A phenylalanine sits on a helix of this GntR family transcriptional regulator from Bacteroidales, its aromatic ring flanked by acidic residues and a pair of serines. It is the most distinctive feature of a largely helical site, against which a nanobody (VHH) was varied step by step.

Target sequence: MEFKTERPIYRQIADYCFARILAGEWPPGSRIPSVRELAVMMTVNTHTVLKAFEFLQSHGIIAPRRGMGFYLTDDAPQRIAATRREDFFSSTVPALAEEMRLLGITPDQLLEALAATTATVHN

Starting nanobody: EVQLLESGGGEVQPGGSLRLSCAASGFIFSYLPMHWYRQAPGKQREWVSTIFDDGSTNYAESVKGRFTISRDNAKNTLYLQMSSLRAEDTAVYYCARINSNYGYTTVWGQGTLVTVKP

Co-folded model of the target and the binder:
């Protein structure tokens, strides 16, 4: 039996774009690589890149400009953060809750461990 | 058991208005962006609008200026106010909590039909 833990490929393309944006390689308001350019760069078919762009557009990270391709929105970094919050509450938390159920870990035990970890990181 | 339940669809004349609602349960609604999608007969489901947890909004070009997304976090309810309706807005409208990860799937409501009569 093989376990599949990877994100769908179109989300991995979106994560690649997030990294370029957050690193400043693609500044706000700039044109991003075209569907064809990304398909070549990442060795994926154009249909999958189109799906990634639809995801980025729906999440307010990119917007089309008439005949000019896609451009980063001014709020792209904030929208990336919002997208990561969506992933956290819709995927990470349910996966954590299932692991806790299987291991018999209580919410109080989790909160105690988080408090200890957070205190170490901040001070 | 995440559940989403749309309502408010119906028949309208061109130029008319409708307000759609989506009741959400089974998750902490206020923490998440929420989305509206629609599917016209014979077409793929298409994105319509998103409202983020901070209240900011985003719209597909085809509906900008005509549709307004909003949320009431106290009631766990998502809304779509549709105005200046056109025949091409005829579709089943779905609210969604997007999940594109780890074998989890996007949660869709049952949909509510909006018909704009020619």
């Amino acid at each position: 039996m093989e376990f599949k833990t990877e994100r769908p490929i179109y989300r991995q393309i979106a994560d690649y774009c997030f990294a370029r944006i957050l690193a400043g390689e693609w500044p706000p308001g700039s044109r991003i690589p075209s569907v064809r350019e990304l398909a070549v760069m990442m060795t994926v078919n154009t249909h999958t890149v189109l799906k990634a762009f639809e995801f980025l557009q729906s999440h307010g990270i990119i917007a089309p400009r008439r005949g000019m391709g896609f451009y980063l929105t001014d709020d792209a970094p904030q929208r990336i953060a919002a997208t990561r919050r969506e992933d956290f509450f819709s995927s990470t938390v349910p996966a954590l809750a299932e692991e806790m159920r299987l291991l018999g870990i209580t919410p109080d035990q989790l909160l105690e461990a988080l408090a200890a970890t957070t205190a170490t990181v901040h001070n | 058991e995440v559940q989403l339940l749309e309502s408010g669809g119906g028949e309208v004349q061109p130029g008319g208005s409708l307000r759609l609602s989506c009741a959400a349960s089974g998750f902490i609604f206020s923490y998440l962006p929420m989305h509206w999608y629609r599917q016209a007969p014979g077409k793929q489901r298409e994105w319509v609008s998103t409202i983020f947890d901070d209240g900011s909004t985003n719209y597909a070009e085809s509906v900008k200026g005509r549709f307004t997304i909003s949320r009431d976090n106290a009631k766990n309810t998502l809304y779509l106010q549709m105005s200046s309706l056109r025949a091409e807005d005829t579709a089943v409208y779905y609210c969604a909590r997007i999940n594109s990860n780890y074998g989890y799937t996007t949660v869709w409501g049952q949909g509510t039909l909006v018909t704009v009569k020619p």

Nothing was measured experimentally: all structures and binding effects were computational predictions. Each step applied replacements, chosen by a script, to the baseline, meaning the best design up to that point. Residues are numbered sequentially along each chain, not by an antibody scheme.

## Step 1: S100Q

S100Q lengthened a small polar side chain in the binder's CDR3. The starting nanobody could not be placed reliably on the target, so the serine had no assignable partners.

The replacement was predicted to be deleterious and was dropped. The glutamine variant also lacked a dependable pose, leaving no contacts to explain the difference.

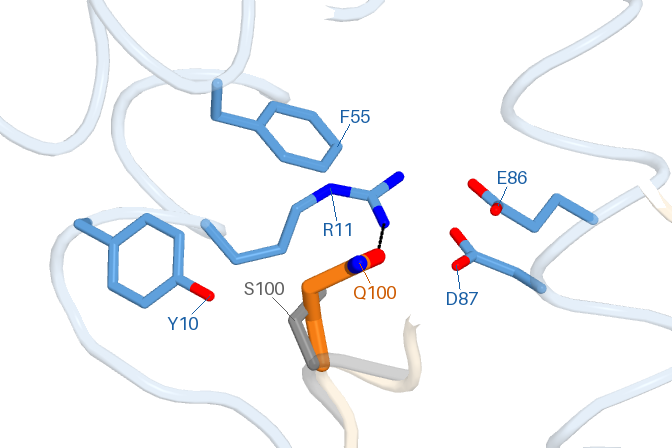
S100Q is shown near target Y10, R11, F55, E86 and D87, with the old side chain in gray, the new one in orange and target residues in blue. In every panel, a dashed line is a polar contact in that particular model; the text counts only contacts that most of the models share.

## Step 2: H35R+Y102L

This pair put a long, positive side chain into CDR1 and exchanged a CDR3 aromatic for leucine. Neither original residue had known contacts.

The combination was predicted to be beneficial and became the baseline. The nanobody now adopted a defined pose, in which its R35 formed a salt bridge with target E86 and hydrogen-bonded to H59 and the backbone of S58, packing against both. Binder L102 only grazed target K4. The arginine's network offered a plausible explanation, but neither replacement was tested alone.

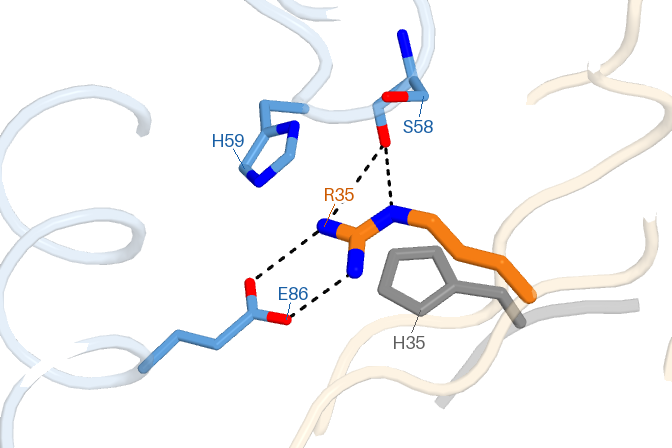
H35R is shown with target S58, H59 and E86.

## Step 3: L32Y+P33F

Two adjacent CDR1 residues became aromatic. Both the leucine and the proline had rested against target E86.

The predicted effect was strongly deleterious, and the baseline stayed. No reliable pose remained. Two large rings might have crowded the target helix, or losing proline might have reshaped the loop; this step could not distinguish the possibilities.

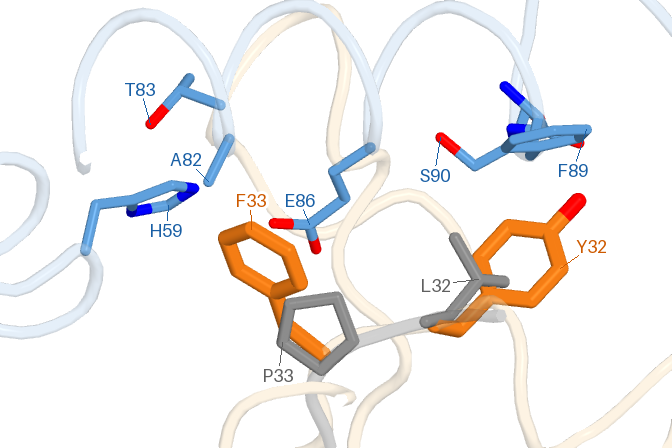
L32Y+P33F is laid onto the earlier design's pose, beside target H59, A82, T83, E86, F89 and S90.

## Step 4: L32Y+P33F+F52L

The same CDR1 pair was joined by F52L in CDR2. In the baseline, binder L32 and P33 touched target E86, while binder F52 lay against target H59 and R79.

This set too was predicted to be strongly deleterious and was discarded. Again the nanobody could not be placed with confidence, so a smaller residue at position 52 had not compensated for the CDR1 changes.

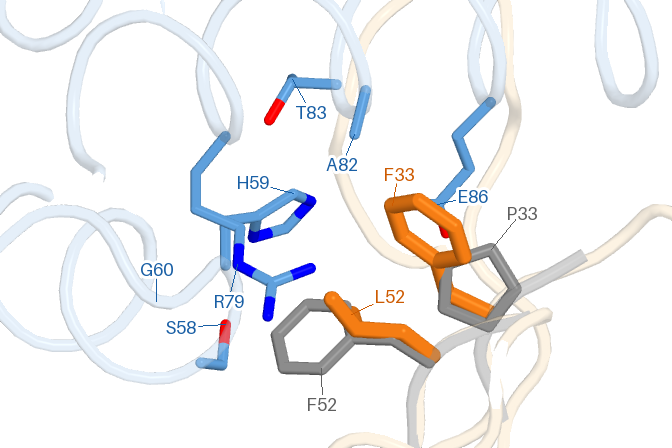
F52L and P33F are laid onto the earlier design's pose, near target H59, R79, A82, T83 and E86.

## Step 5: P33F+R35H+F52L

Here P33F and F52L accompanied a return to histidine at position 35. Binder P33 had touched target E86, binder R35 had engaged S58, H59 and E86, and binder F52 had contacted H59 and R79.

Predicted to be strongly beneficial, the trio entered the baseline alongside the retained Y102L. The new F33 spread across target H59, A82, T83 and E86, while H35 only brushed target H59 and L52 kept the contact with R79. Binder L32 reached target S90. Hydrogen bonds to the target's E54–S58 stretch were lost, although binder N58 gained one to the S58 backbone.

The phenyl ring probably took over surface that arginine had occupied, making the salt bridge dispensable. The contrast with step 4 suggested that the trouble there lay in Y32, or in combining F33 with R35.

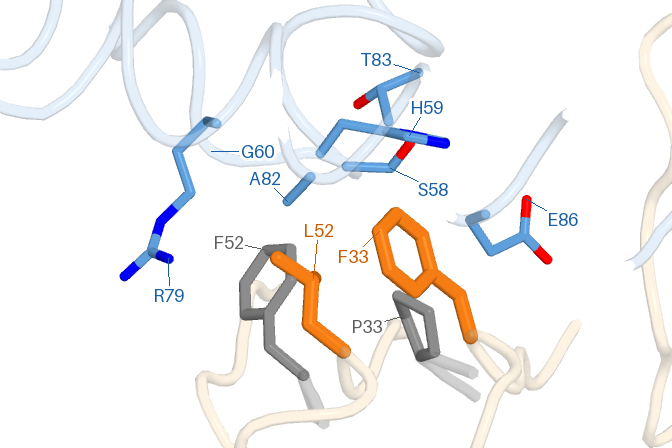
P33F and F52L are shown with target H59, R79, A82, T83 and E86.

## Step 6: S56Y+N58F

Two small polar CDR2 residues gave way to rings. Binder S56 had hydrogen-bonded to target R79, and binder N58 had packed against target S58 and bonded to its backbone.

The pair was rejected, with a strongly deleterious predicted effect. Y56 leaned on target R79 and F58 on target G60, but both original hydrogen bonds disappeared, as did one from binder N101 to target S91. Binder T50 picked up a bond to the target's S58 backbone. Aromatic packing was apparently a poor substitute for short polar links on this patch.

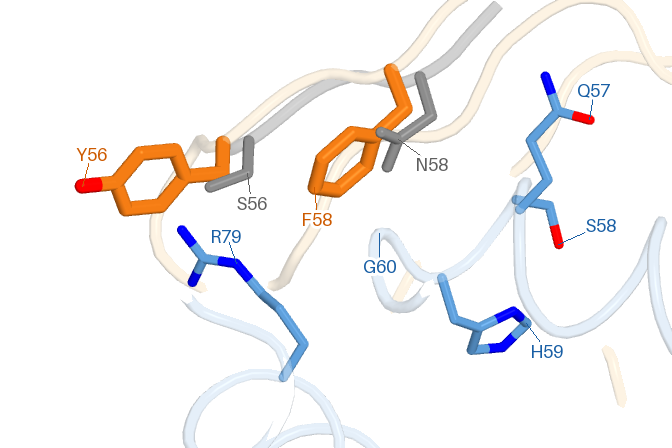
S56Y+N58F is shown with target Q57, S58, H59, G60 and R79.

## Step 7: T50S+N99H+N101D

This step trimmed CDR2 residue T50, which touched target S58, and replaced two CDR3 asparagines. Both had hydrogen-bonded to target S91, and N99 also to the backbone of target S90.

Together they were predicted to be deleterious, and none was kept. Binder S50 added a bond to the target's S58 backbone, but H99 scarcely reached target S90 and D101 found no steady partner. The lost CDR3 hydrogen bonds likely outweighed the gain in CDR2.

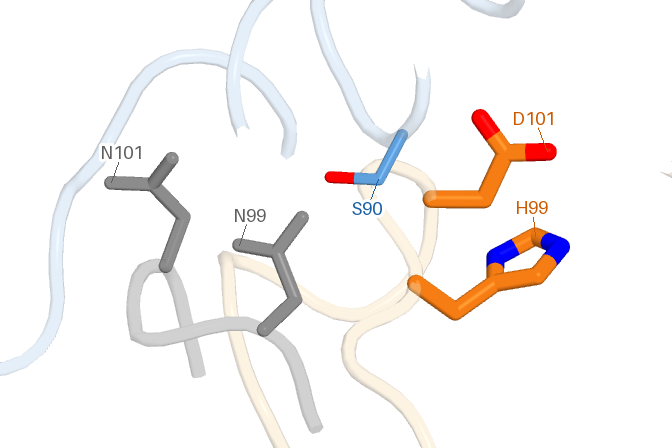
N99H and N101D are shown near target S90, with the old binder laid onto the new pose.

## Step 8: L32Y

L32Y was now made alone. The binder's leucine had nestled among target E86, F89 and S90.

Tyrosine was predicted to be strongly deleterious, so leucine stayed. As in steps 3 and 4, the variant had no trustworthy pose, and this time one replacement sufficed. A long, rigid ring probably could not fit the space that accommodated a branched aliphatic side chain.

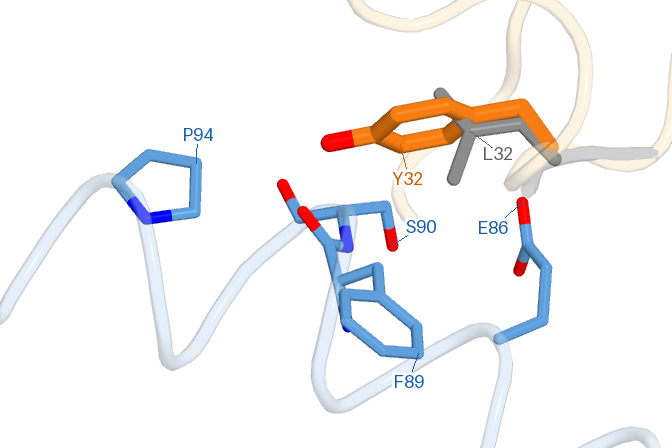
L32Y is laid onto the earlier design's pose, beside target E86, F89, S90 and P94.

## Step 9: L32S+S100Y

Position 32 shrank while CDR3 position 100 grew. Binder L32 had contacted target E86, F89 and S90, and binder S100 had touched and hydrogen-bonded to target R11.

The prediction was strongly deleterious, leaving the baseline unchanged. S32 kept only a faint contact with target E86. Y100 left R11 to pack against target D87, S90 and S91, and binder Y37 gained a hydrogen bond to target E54. These additions seemingly failed to repay the losses, though the cost could not be divided between the replacements.

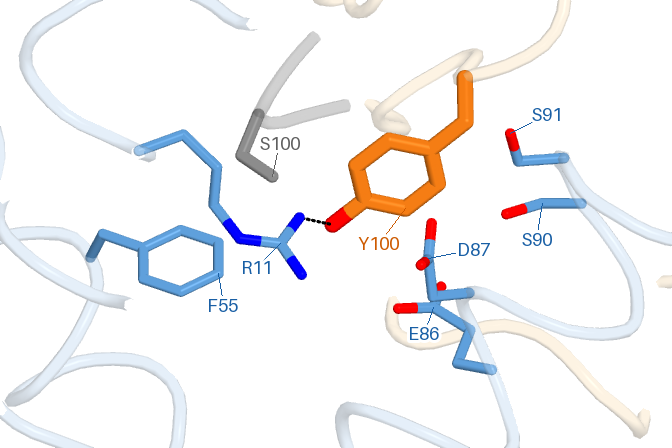
S100Y is shown near target R11, D87, S90 and S91, with the old binder laid onto the new pose.

## Step 10: L32T+N101R

Threonine replaced the leucine that lay against target E86, F89 and S90, and arginine replaced the CDR3 asparagine bonded to target S91.

This variant was predicted to be deleterious and was set aside. T32 hardly met target E86, while R101 stretched along target S91 and P94. The pose shifted: binder I98 reached target F55, and CDR3 traded its hydrogen bonds for new ones, from S100 to target S90 and from Y104 to target R7. Threonine may have been too short to supply leucine's packing, but the arginine and the shift could also have contributed.

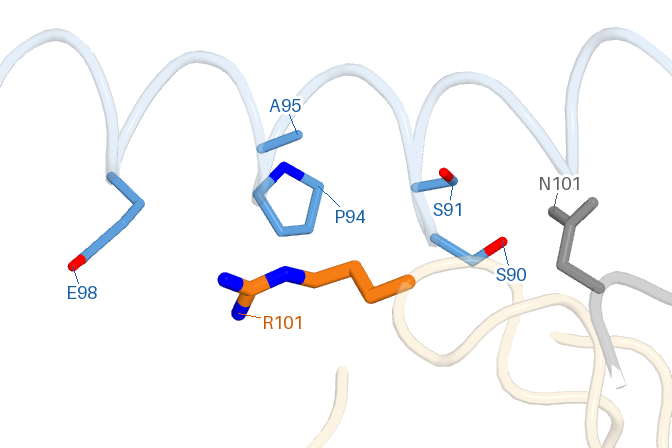
N101R is shown near target S90, S91, P94, A95 and E98, with the old binder laid onto the new pose.

## Step 11: I98V

I98V removed one carbon from a CDR3 side chain that had only skimmed target E86.

The replacement was predicted to be beneficial and joined the baseline. In a shifted pose, V98 packed against target F55. Binder R97 took over the bond to the target's S90 backbone from N99, which also released target S91 and gained bonds to R11 and D87. Binder S100 lost its bond to target R11. The smaller side chain probably let CDR3 settle more favorably, showing how a conservative replacement can reorganize its neighbors.

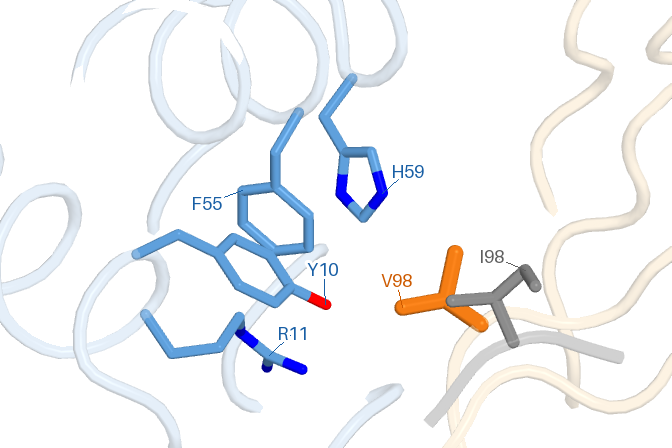
I98V is shown with target Y10, R11, F55 and H59.

## Step 12: T50P+Y104F

Proline replaced binder T50, which touched target S58. In CDR3, Y104, which lay against target R7, P8 and S91, lost its hydroxyl.

A strongly deleterious effect was predicted, and both replacements were dropped. No dependable pose survived to show why. Proline lacks a backbone amide hydrogen and may have disturbed the strand leading into CDR2, although a role for the missing hydroxyl could not be excluded.

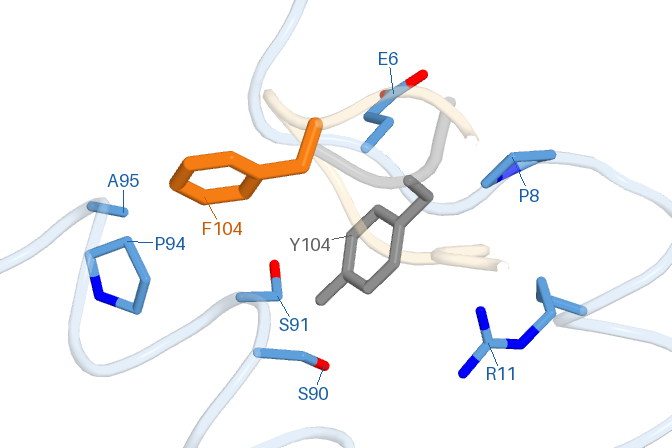
Y104F is laid onto the earlier design's pose, near target P8, R11, S90, S91 and P94.

## Step 13: Y31I+N99G+N101Y

These replacements spanned CDR1 and CDR3. Binder Y31 had rested on target F89 and binder N101 on P94, while binder N99 had hydrogen-bonded to target R11, D87 and S90.

The set was predicted to be deleterious and was not carried forward. I31 still touched target F89 and Y101 met target R7 and S91, but G99 made only glancing contact with R11 and S91. Glycine has no side chain to sustain the asparagine's network, which was one likely cost.

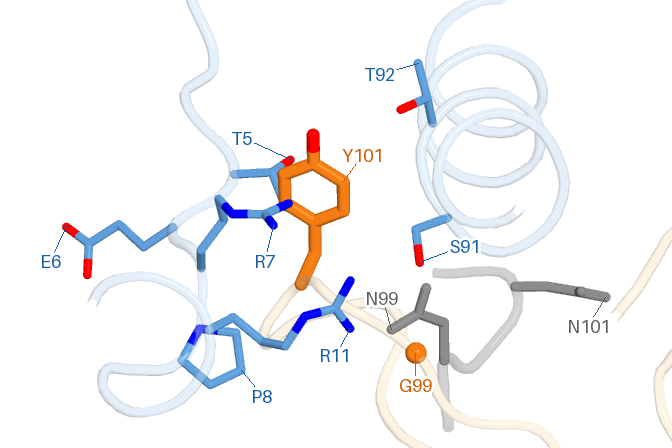
N99G and N101Y are shown with target R7, P8, R11 and S91.

## Step 14: L32S

Serine was tested by itself in place of binder L32, the neighbor of target E86, F89 and S90.

Leucine was retained, as serine was predicted to be deleterious. S32 barely reached target E86, and other contacts went too: the binder's F33 backbone bond to E86, its R97 bond to S90 and its V98 packing against F55. Leucine therefore seemed to help seat both loops, with serine and threonine too small and tyrosine too bulky.

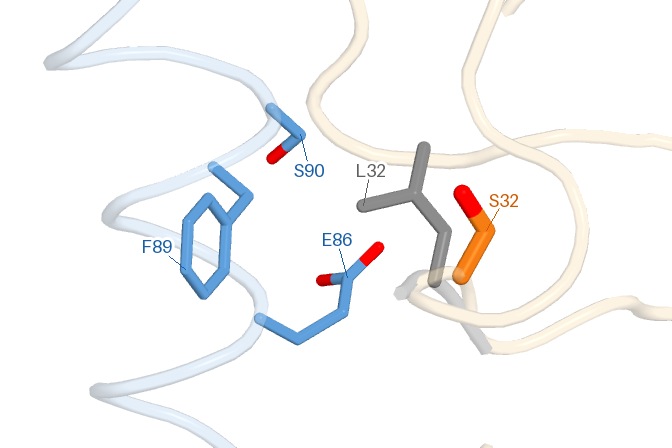
L32S is shown with target E86, F89 and S90.

## Step 15: Y31I

Y31I alone exchanged the CDR1 ring lying against target F89 for a branched aliphatic group.

It was predicted to be strongly deleterious, and the baseline held. I31 still contacted target F89, but binder L32 no longer did. Hydrogen bonds from binder R97 to target S90 and from binder N99 to target D87 vanished, although binder Y104 gained contact with target R11. Ring-to-ring packing may have positioned the surrounding interface. The milder result in step 13 suggested that its CDR3 replacements partly offset this cost.

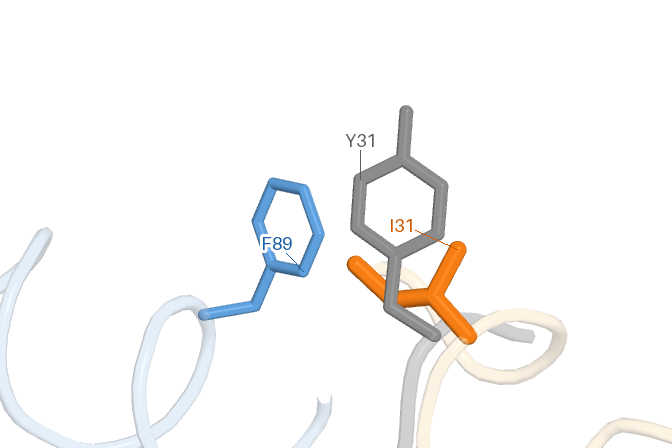
Y31I is shown with target F89.

## The resulting design

The best design came from step 11 and carried P33F+F52L+I98V+Y102L. Its predicted binding was far better than that of the start, and its interface was modelled with moderate confidence.

Final nanobody: EVQLLESGGGEVQPGGSLRLSCAASGFIFSYLFMHWYRQAPGKQREWVSTILDDGSTNYAESVKGRFTISRDNAKNTLYLQMSSLRAEDTAVYYCARVNSNLGYTTVWGQGTLVTVKP

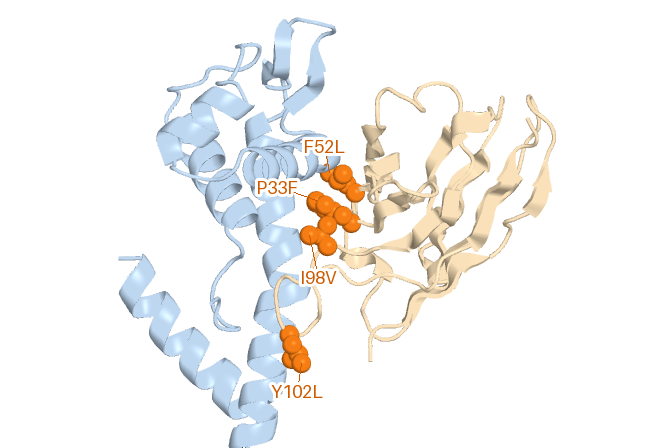
The whole final complex is shown with the target in pale blue, the binder in pale orange and side chains that differ from the start as orange spheres.

The predictions favored a hydrophobic CDR1 fitted to the helix bearing target F89: an aromatic at binder position 31, leucine at 32, and phenylalanine at 33 in the company of H35 and L52. In CDR2 they favored small polar residues at 56 and 58, bonding to target R79 and the S58 backbone. Binder D53 and D54 formed salt bridges with target R85 and R79, respectively, but were never varied. In CDR3, the preferred arrangement had valine at 98 against target F55 and asparagine at 99 bonding to target R11, D87 and S90.

The clearest things to avoid, by these predictions, were tyrosine or serine at binder position 32 and isoleucine at 31. Aromatics at 56 and 58, proline at 50 and loss of the CDR3 asparagines were also disfavored, though only tested in combinations.